# Reshaping a minibinder against a bacterial nucleotidyltransferase domain

The surface covered by this binder combined strands bearing acidic side chains, neighbouring helices with exposed aromatic residues, and several flanking loops. It belonged to a nucleotidyltransferase domain-containing protein from Hyphomicrobiales. The binder, an 80-residue helical miniprotein, lay across it using its first two helices.

Target sequence: MSASKASTADLYAPPDDVAVNQAIEEYARAVREVYGPRVKGVYLFGSRARGDHTPASDADIAVVLDDGNWRNWTEIKRLTDIAYDLLVETGADVEAWPVRVSEWKDPACHQNPDLVRRMQRDQRPVGSQDG

Starting binder sequence: HNMTPEERKIVEIQREKKVVSALFKELFRLIEIKNASPELRSNAREAYYEFYSAVYRGDLDGVLLSRKKVNTLIELAEQQ

Folding the sequences together gives this model.
Amino acid sequence: MSASKASTADLYAPPDDVAVNQAIEEYARAVREVYGPRVKGVYLFGSRARGDHTPASDADIAVVLDDGNWRNWTEIKRLTDIAYDLLVETGADVEAWPVRVSEWKDPACHQNPDLVRRMQRDQRPVGSQDG
Amino acid sequence: HNMTPEERKIVEIQREKKVVSALFKELFRLIEIKNASPELRSNAREAYYEFYSAVYRGDLDGVLLSRKKVNTLIELAEQQ
Repeated sequence: MSASKASTADLYAPPDDVAVNQAIEEYARAVREVYGPRVKGVYLFGSRARGDHTPASDADIAVVLDDGNWRNWTEIKRLTDIAYDLLVETGADVEAWPVRVSEWKDPACHQNPDLVRRMQRDQRPVGSQDG
Repeated sequence: HNMTPEERKIVEIQREKKVVSALFKELFRLIEIKNASPELRSNAREAYYEFYSAVYRGDLDGVLLSRKKVNTLIELAEQQ
């Protein structure tokens, strides 16, 4: 990898914090457009929320949705498609994770409770906030 | 500094996730530069969804499998 042919790191310098923050806001807007009132919250977590990130760090986003009858796979695909378009356009690496509001309120109910606990520990609201 | 086996698994998943995420970013840039076939584009996106689903579930074996799969897809993309 390090000495190999062109890689994403070799082709694009990481965007600066201002550009990443703009991309995060754009991402949150796109998610709210796609999901409408199903969105109960959009939160930044991880190193960028804590402020201990590097320029190469991804932007971790929790997308809290109504419990509704939805499949994790379906929503991961949709959120990832939005993130892919943003990555191509801006270089910002947004990694978004759907979470049911009931699992957000009680992380032990989630398949990966540690993931949800880290989200809550770090959380910073992003975009338009209804919650 | 002594971690339980469960804590070590969590840390290992996060470490592997960073590596695999960077590899997928490289793959997608190669796909665009090479104007890769529709089949390779579809396979790459499906592998990416599978990777994220494995992280979402806390499935270390799935993440490690995704590391192998993305490296294979990079090789294929380089040949386009």

All structures and binding effects described here were computed, and none was tested experimentally. Each mutant was built on the best design so far and compared with it, and every substitution refers to the binder.

## 1. Lys17Arg

Lys17Arg was predicted to leave the binder about as potent as the starting design. In helix 1, Lys17 formed salt bridges with the target's Asp58, Asp60 and Glu95 and rested against its Trp97. Arginine kept the salt bridges but lost the tryptophan contact, suggesting that positive charge was what mattered most beside this acidic cluster. Lysine stayed.

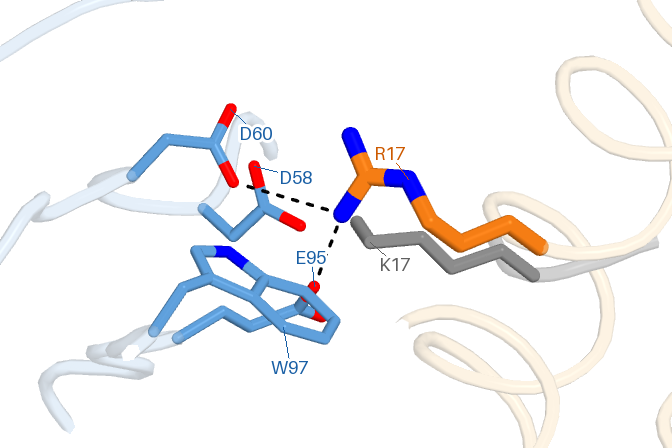
Lys17Arg beside target Asp58, Asp60, Glu95 and Trp97, with the old side chain in gray, the new one in orange and target residues in blue. Only one of the repeated predictions is pictured each time, with dashes for its possible hydrogen bonds; the text goes by what most predictions agree on, which may be fewer bonds.

## 2. Glu46Asn

Glu46Asn yielded a binder expected to grip the target about as firmly as before. From helix 2, glutamate only grazed the target's Trp73 and Lys77, and asparagine made no lasting contact. Elsewhere, binder Lys25 gained a salt bridge to target Asp93, without apparent benefit. Position 46 seemed peripheral, and the substitution was dropped.

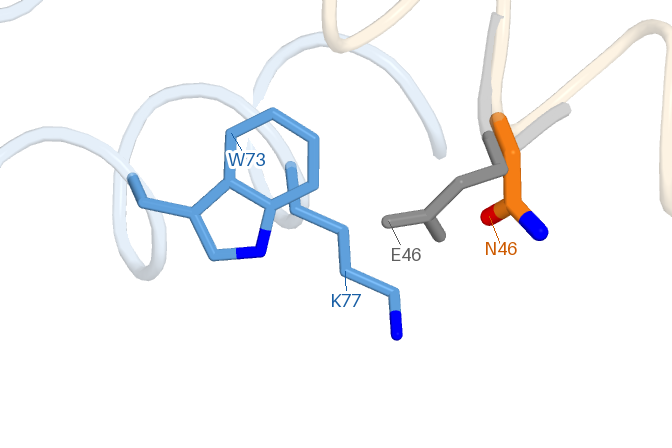
Glu46Asn near target Trp73 and Lys77.

## 3. Glu78Asp

The Glu78Asp mutant was classed as neutral for predicted affinity. Position 78 lay in helix 3, where neither acid engaged the target consistently, although the salt bridge between binder Lys25 and target Asp93 appeared again. Shortening the side chain while preserving its charge changed little, and it was not carried forward.

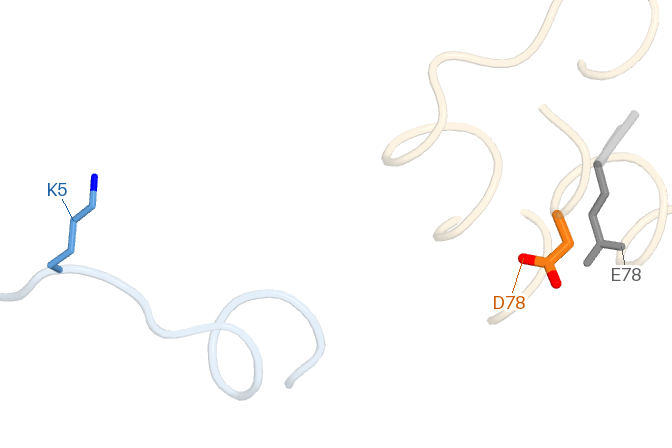
Glu78Asp with target Lys5.

## 4. Glu78Lys

Glu78Lys was predicted to make the binder more potent, and this mutant became the best design so far. Lysine, like glutamate, had no stable contact with the target, so contacts did not explain the gain. Since aspartate had been neutral, the charge reversal may have helped indirectly, perhaps through long-range attraction to the acidic site.

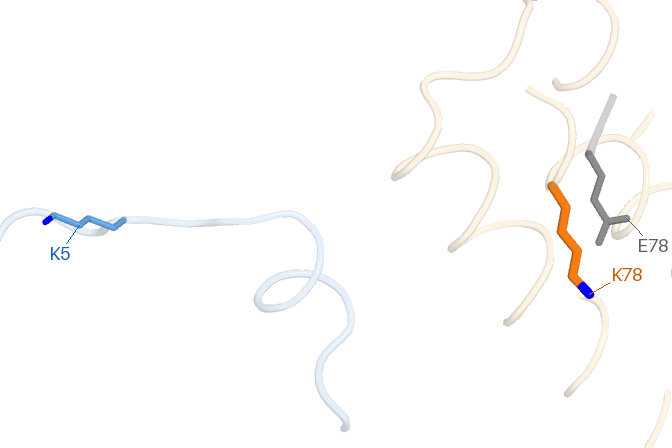
Glu78Lys with target Lys5.

## 5. Tyr56Glu

Tyr56Glu gave a binder with a far weaker predicted grip and was discarded. In helix 2, Tyr56 nestled among the target's Asn72, Ile76, Trp97, Pro98 and His110, hydrogen bonding to His110 and the Pro98 backbone. With glutamate, the binder could not be placed reliably on the target. A smaller, charged side chain was probably a poor replacement for a ring in these partly nonpolar surroundings.

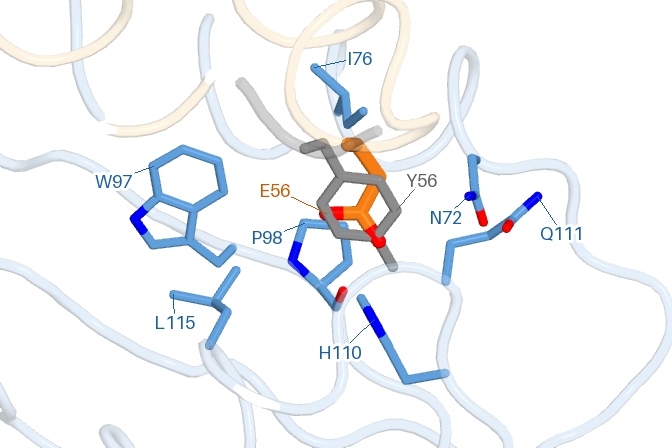
Tyr56Glu among target Asn72, Ile76, Trp97, Pro98 and His110.

## 6. Arg45Asn/Tyr49Arg

Arg45Asn/Tyr49Arg was classed as strongly affinity-reducing in the predictions and was rejected. Both positions lay in helix 2. Arg45 had formed salt bridges with the target's Asp81 and Asp85 and leaned on its Tyr84. Tyr49 had covered target Trp73, Lys77, Thr80 and Asp81, hydrogen bonding to the last.

No trustworthy binding arrangement emerged for the mutant. Losing the salt bridges, losing the broad aromatic surface, or placing a positive charge near target Lys77 could each have contributed, but the paired substitutions could not be judged separately.

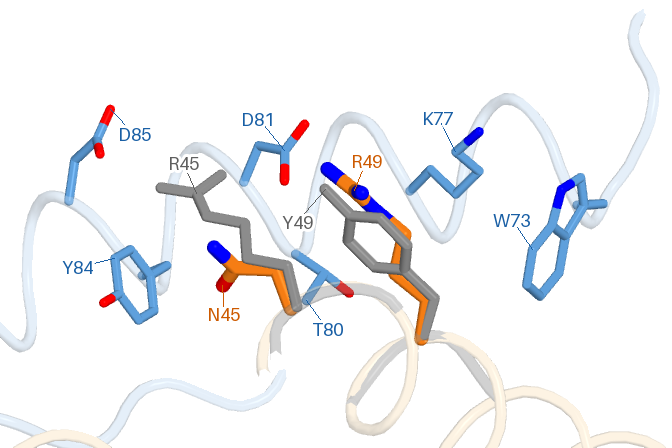
Arg45Asn/Tyr49Arg laid onto the earlier design's pose, beside target Trp73, Lys77, Thr80, Asp81, Tyr84 and Asp85.

## 7. Tyr48Arg

Tyr48Arg was predicted to render the binder far more potent, making this the best design so far. In helix 2, tyrosine had simply rested against target Thr80. Arginine preserved that contact and added a salt bridge to target Asp93. Its long chain could supply packing while its charged tip reached an acid, which plausibly explained the gain.

Elsewhere, binder Tyr52 gained a hydrogen bond to target Glu95, binder Arg29 met target Leu11, and binder Glu32 lost touch with target Val88.

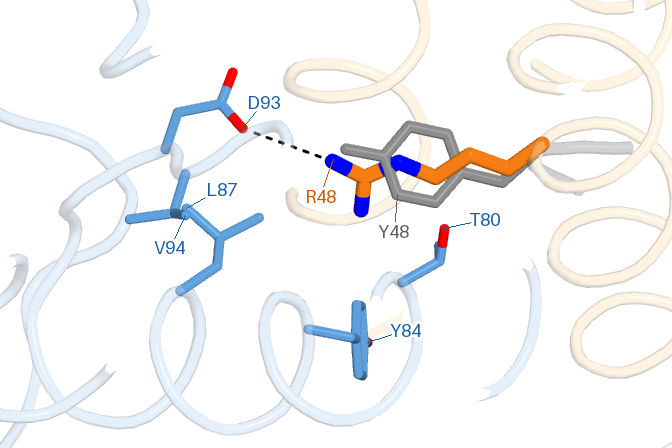
Tyr48Arg beside target Thr80, Tyr84, Leu87, Asp93 and Val94.

## 8. Lys25Arg/Arg29Lys

Lys25Arg/Arg29Lys yielded a binder modelled to hold the target about as firmly as the best design so far. In helix 1, Arg25 retained lysine's contact with target Asp93, adding a salt bridge to it and a hydrogen bond to the target's Ala56 backbone. Lys29 lay against target Leu11 and Tyr12, as arginine had. The extra polar bonds brought no net gain, possibly because binder Arg48 already paired with that aspartate. Neither substitution was kept.

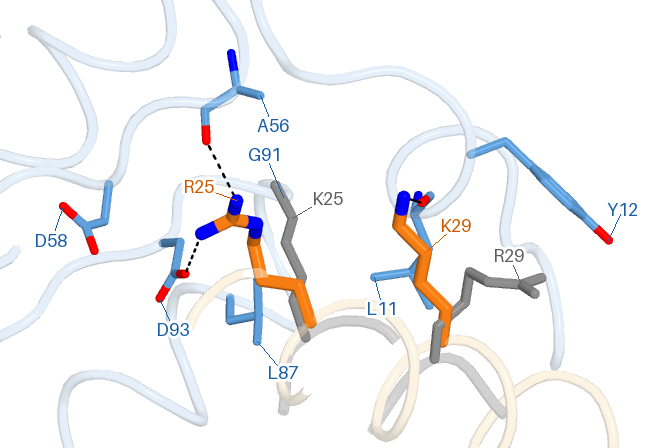
Lys25Arg/Arg29Lys near target Leu11, Tyr12, Ala56 and Asp93.

## 9. Lys17Arg

Lys17Arg, now in a binder carrying Arg48 and Lys78, was classed as neutral for computed affinity. Arginine kept the salt bridges to target Asp60 and Glu95 but lost lysine's contacts with Asp58 and Trp97. It also approached the like-charged target Arg118, to which binder Gln14 gained a hydrogen bond. These changes may have offset one another, and lysine was retained.

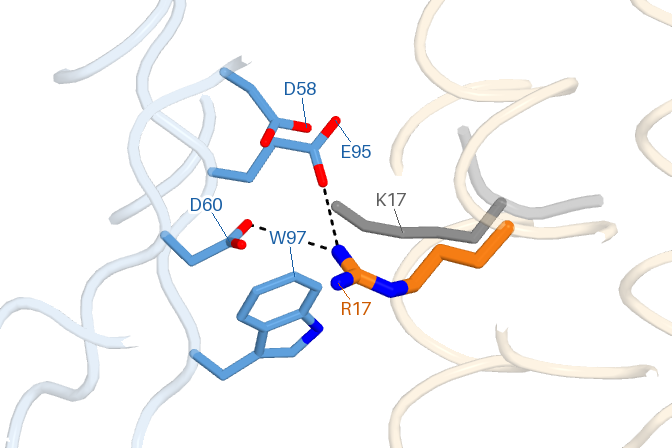
Lys17Arg beside target Asp58, Asp60, Glu95 and Trp97.

## 10. Val19Lys

Val19Lys was expected to leave potency roughly unchanged. Although position 19 belonged to helix 1, neither side chain made a persistent contact with the target. Added positive charge away from the interface was therefore no general recipe for improvement, and valine stayed.

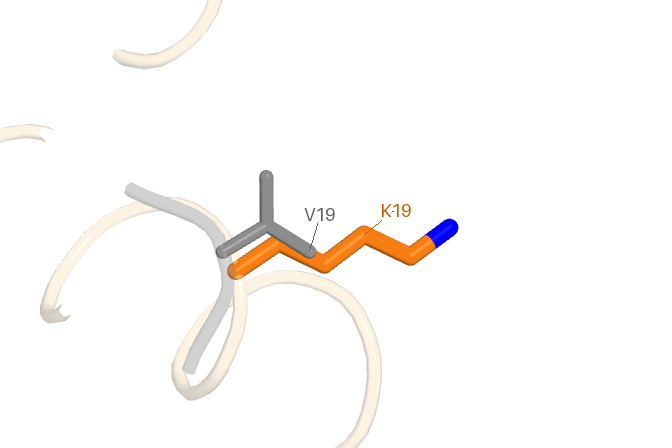
Val19Lys, with no target residue close enough to be drawn.

## 11. Tyr56Asn

Tyr56Asn produced a binder predicted to grip less firmly and was rejected. Of tyrosine's partners on the target, asparagine reached only Ile76, giving up Asn72, Trp97, Pro98 and His110. A new contact between binder Arg57 and target Gln111 did not compensate. Together with the glutamate mutant, this suggested that the site needed a large ring, and that losing it cost less when no negative charge was introduced.

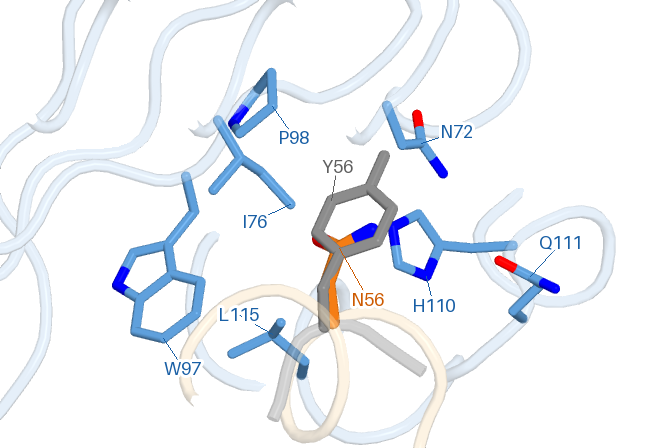
Tyr56Asn among target Asn72, Ile76, Trp97, Pro98 and His110.

## 12. Tyr52Leu/Ser53Asp

Tyr52Leu/Ser53Asp was classed as affinity-enhancing in the predictions and became the best design so far. In helix 2, Leu52 gave up tyrosine's hydrogen bond to target Glu95 but still touched that residue and Thr80. It also gained packing and a backbone hydrogen bond with target Trp97. Asp53 kept serine's contact with target Trp73 and extended to Ile76.

The wider interface shifted too. Binder Ser21 hydrogen bonded to target Asp58, binder Arg48 bonded to the target's Val94 backbone, and binder Phe28 reached target Leu87. Meanwhile, binder Arg29 left target Leu11, and binder Tyr56 lost its bond to the target's Pro98 backbone. The smaller leucine may have let the helix settle more snugly, but neither substitution could be credited alone.

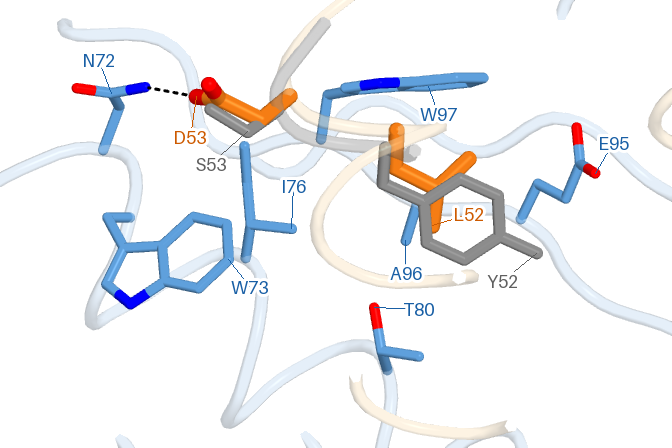
Tyr52Leu/Ser53Asp beside target Trp73, Ile76, Thr80, Glu95 and Trp97.

## 13. Arg29Pro

Arg29Pro was predicted to leave the binder about equally potent. Both side chains merely brushed target Tyr12, so there was little interaction to lose. Proline often disrupts helices, however, and a neutral prediction did not establish that helix 1 would be as stable. Arginine was kept.

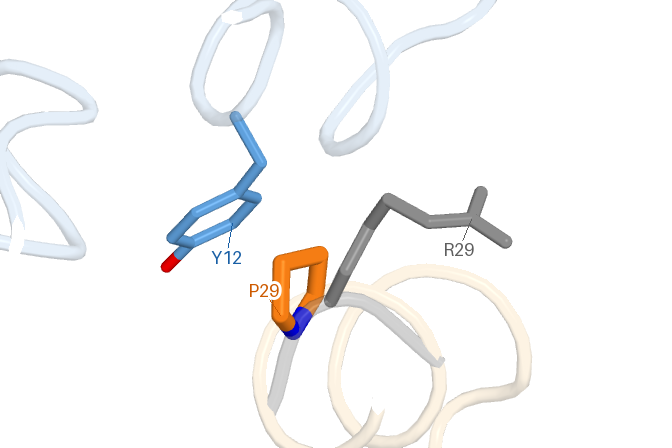
Arg29Pro near target Tyr12.

## 14. Glu32Met/Glu50Asp

Glu32Met/Glu50Asp yielded a binder with much the same predicted grip. In helix 1, Glu32 had touched target Tyr12 and Val88 and hydrogen bonded to Tyr84, whereas methionine lay against Tyr84 and Val88 without that bond. In helix 2, Asp50 preserved glutamate's contact with target Trp73. Binder Ile33 picked up target Tyr12, while binder Arg48 lost its bond to the target's Val94 backbone. Nonpolar contact seemed to balance the lost hydrogen bonds, and the pair was set aside.

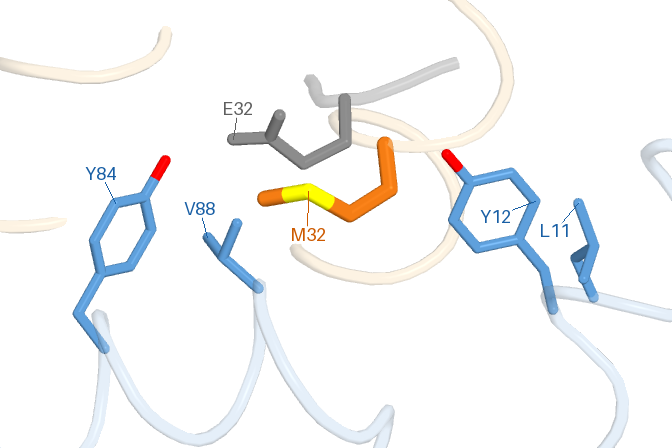
Glu32Met beside target Leu11, Tyr12, Tyr84 and Val88.

## 15. Phe28Ile

The Phe28Ile mutant was classed as neutral for modelled affinity. From helix 1, isoleucine touched target Tyr84 and Leu87, as phenylalanine had, suggesting that this patch accepted a hydrophobic side chain with or without a ring. Binder Ile33 gained contact with target Tyr12, and binder Arg48 lost a salt bridge to target Glu95. Phenylalanine remained.

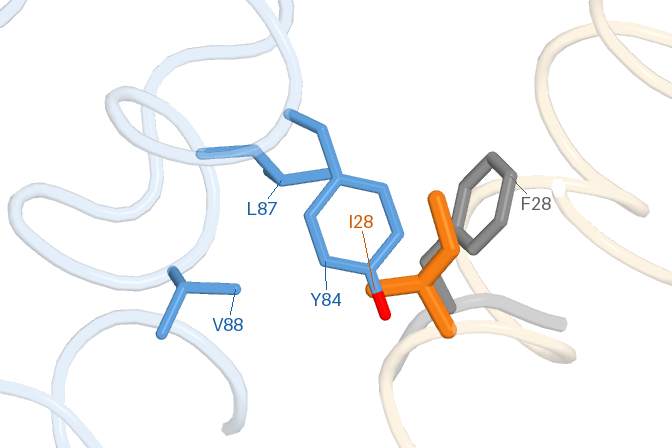
Phe28Ile beside target Tyr84, Leu87 and Val88.

## 16. Ile31Leu/Leu52Phe

Ile31Leu/Leu52Phe was predicted to make the binder less potent and was discarded. In helix 1, Ile31 had skimmed target Tyr84, while leucine made no regular contact. Phe52 kept leucine's contacts with target Thr80, Glu95 and Trp97, including the backbone hydrogen bond.

Binder Tyr56 regained its bond to the target's Pro98 backbone, but binder Glu32 lost its hydrogen bond to target Tyr84, and binder Arg48 its salt bridge to target Glu95. A bulkier ring at position 52 may have disturbed the fit, though a contribution from Ile31Leu could not be excluded.

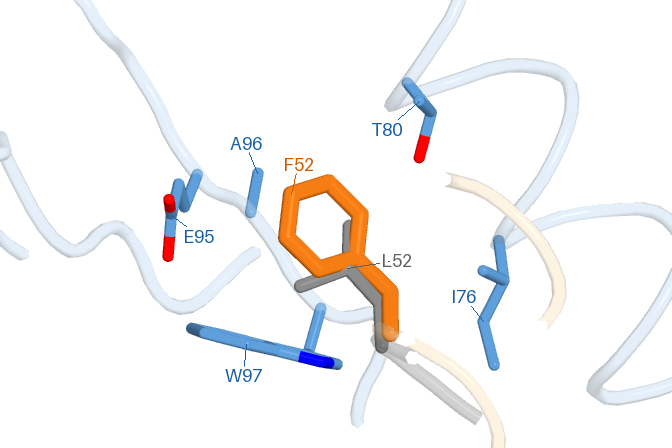
Leu52Phe beside target Ile76, Thr80, Glu95 and Trp97.

## 17. Ile10Phe/Arg29Lys

Ile10Phe/Arg29Lys gave a binder expected to grip about as firmly as the best design so far. In helix 1, Phe10 extended isoleucine's contact with target Asp114 to Leu115 and Arg118, while binder Gln14 lost its contact with that arginine. Lys29 gave up arginine's slight contact with target Tyr12. The larger ring may simply have exchanged one contact for another, and neither substitution was adopted.

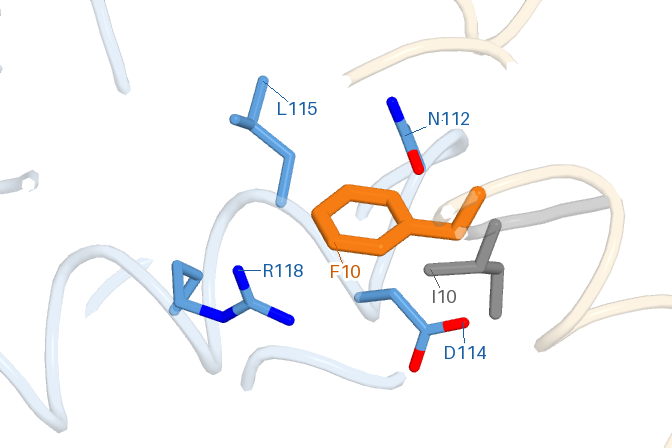
Ile10Phe beside target Asn112, Asp114, Leu115 and Arg118.

## The resulting design

The best design overall came from mutant 12 and carried Tyr48Arg/Tyr52Leu/Ser53Asp/Glu78Lys. It was predicted to bind far better than the starting design, with a confidently modelled interface.

Final binder sequence: HNMTPEERKIVEIQREKKVVSALFKELFRLIEIKNASPELRSNAREARYEFLDAVYRGDLDGVLLSRKKVNTLIELAKQQ

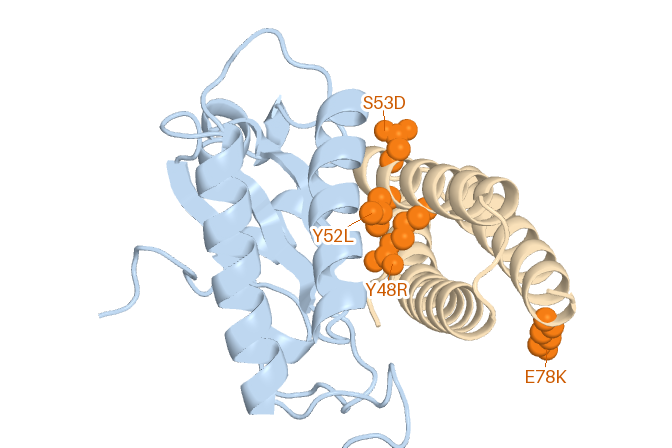
The whole final complex, with the target in pale blue, the binder in pale orange and the side chains that differ from the start as orange spheres.

## What this target wants from a binder

The predictions favored long, positively charged side chains facing the target's acids. Binder position 17 accepted lysine or arginine beside target Asp58, Asp60 and Glu95, where binder Ser21 also supplied hydrogen bonds. Arginine at position 48, reaching target Asp93, gave the clearest predicted gain.

Around target Trp73, Ile76 and Trp97, the models favored tyrosine at binder position 56 and the pairing of Leu52 with Asp53. Binder Tyr49 remained a broad contact, and either phenylalanine or isoleucine at position 28 suited target Tyr84 and Leu87. Lys78 was also favored, although no direct contact accounted for it.

The predictions argued against smaller polar or acidic residues at position 56, against Arg45Asn combined with Tyr49Arg, and against Ile31Leu combined with Leu52Phe. Substitutions tried at binder positions 10, 19, 25, 29, 32, 46 and 50 made little predicted difference, even when they added contacts.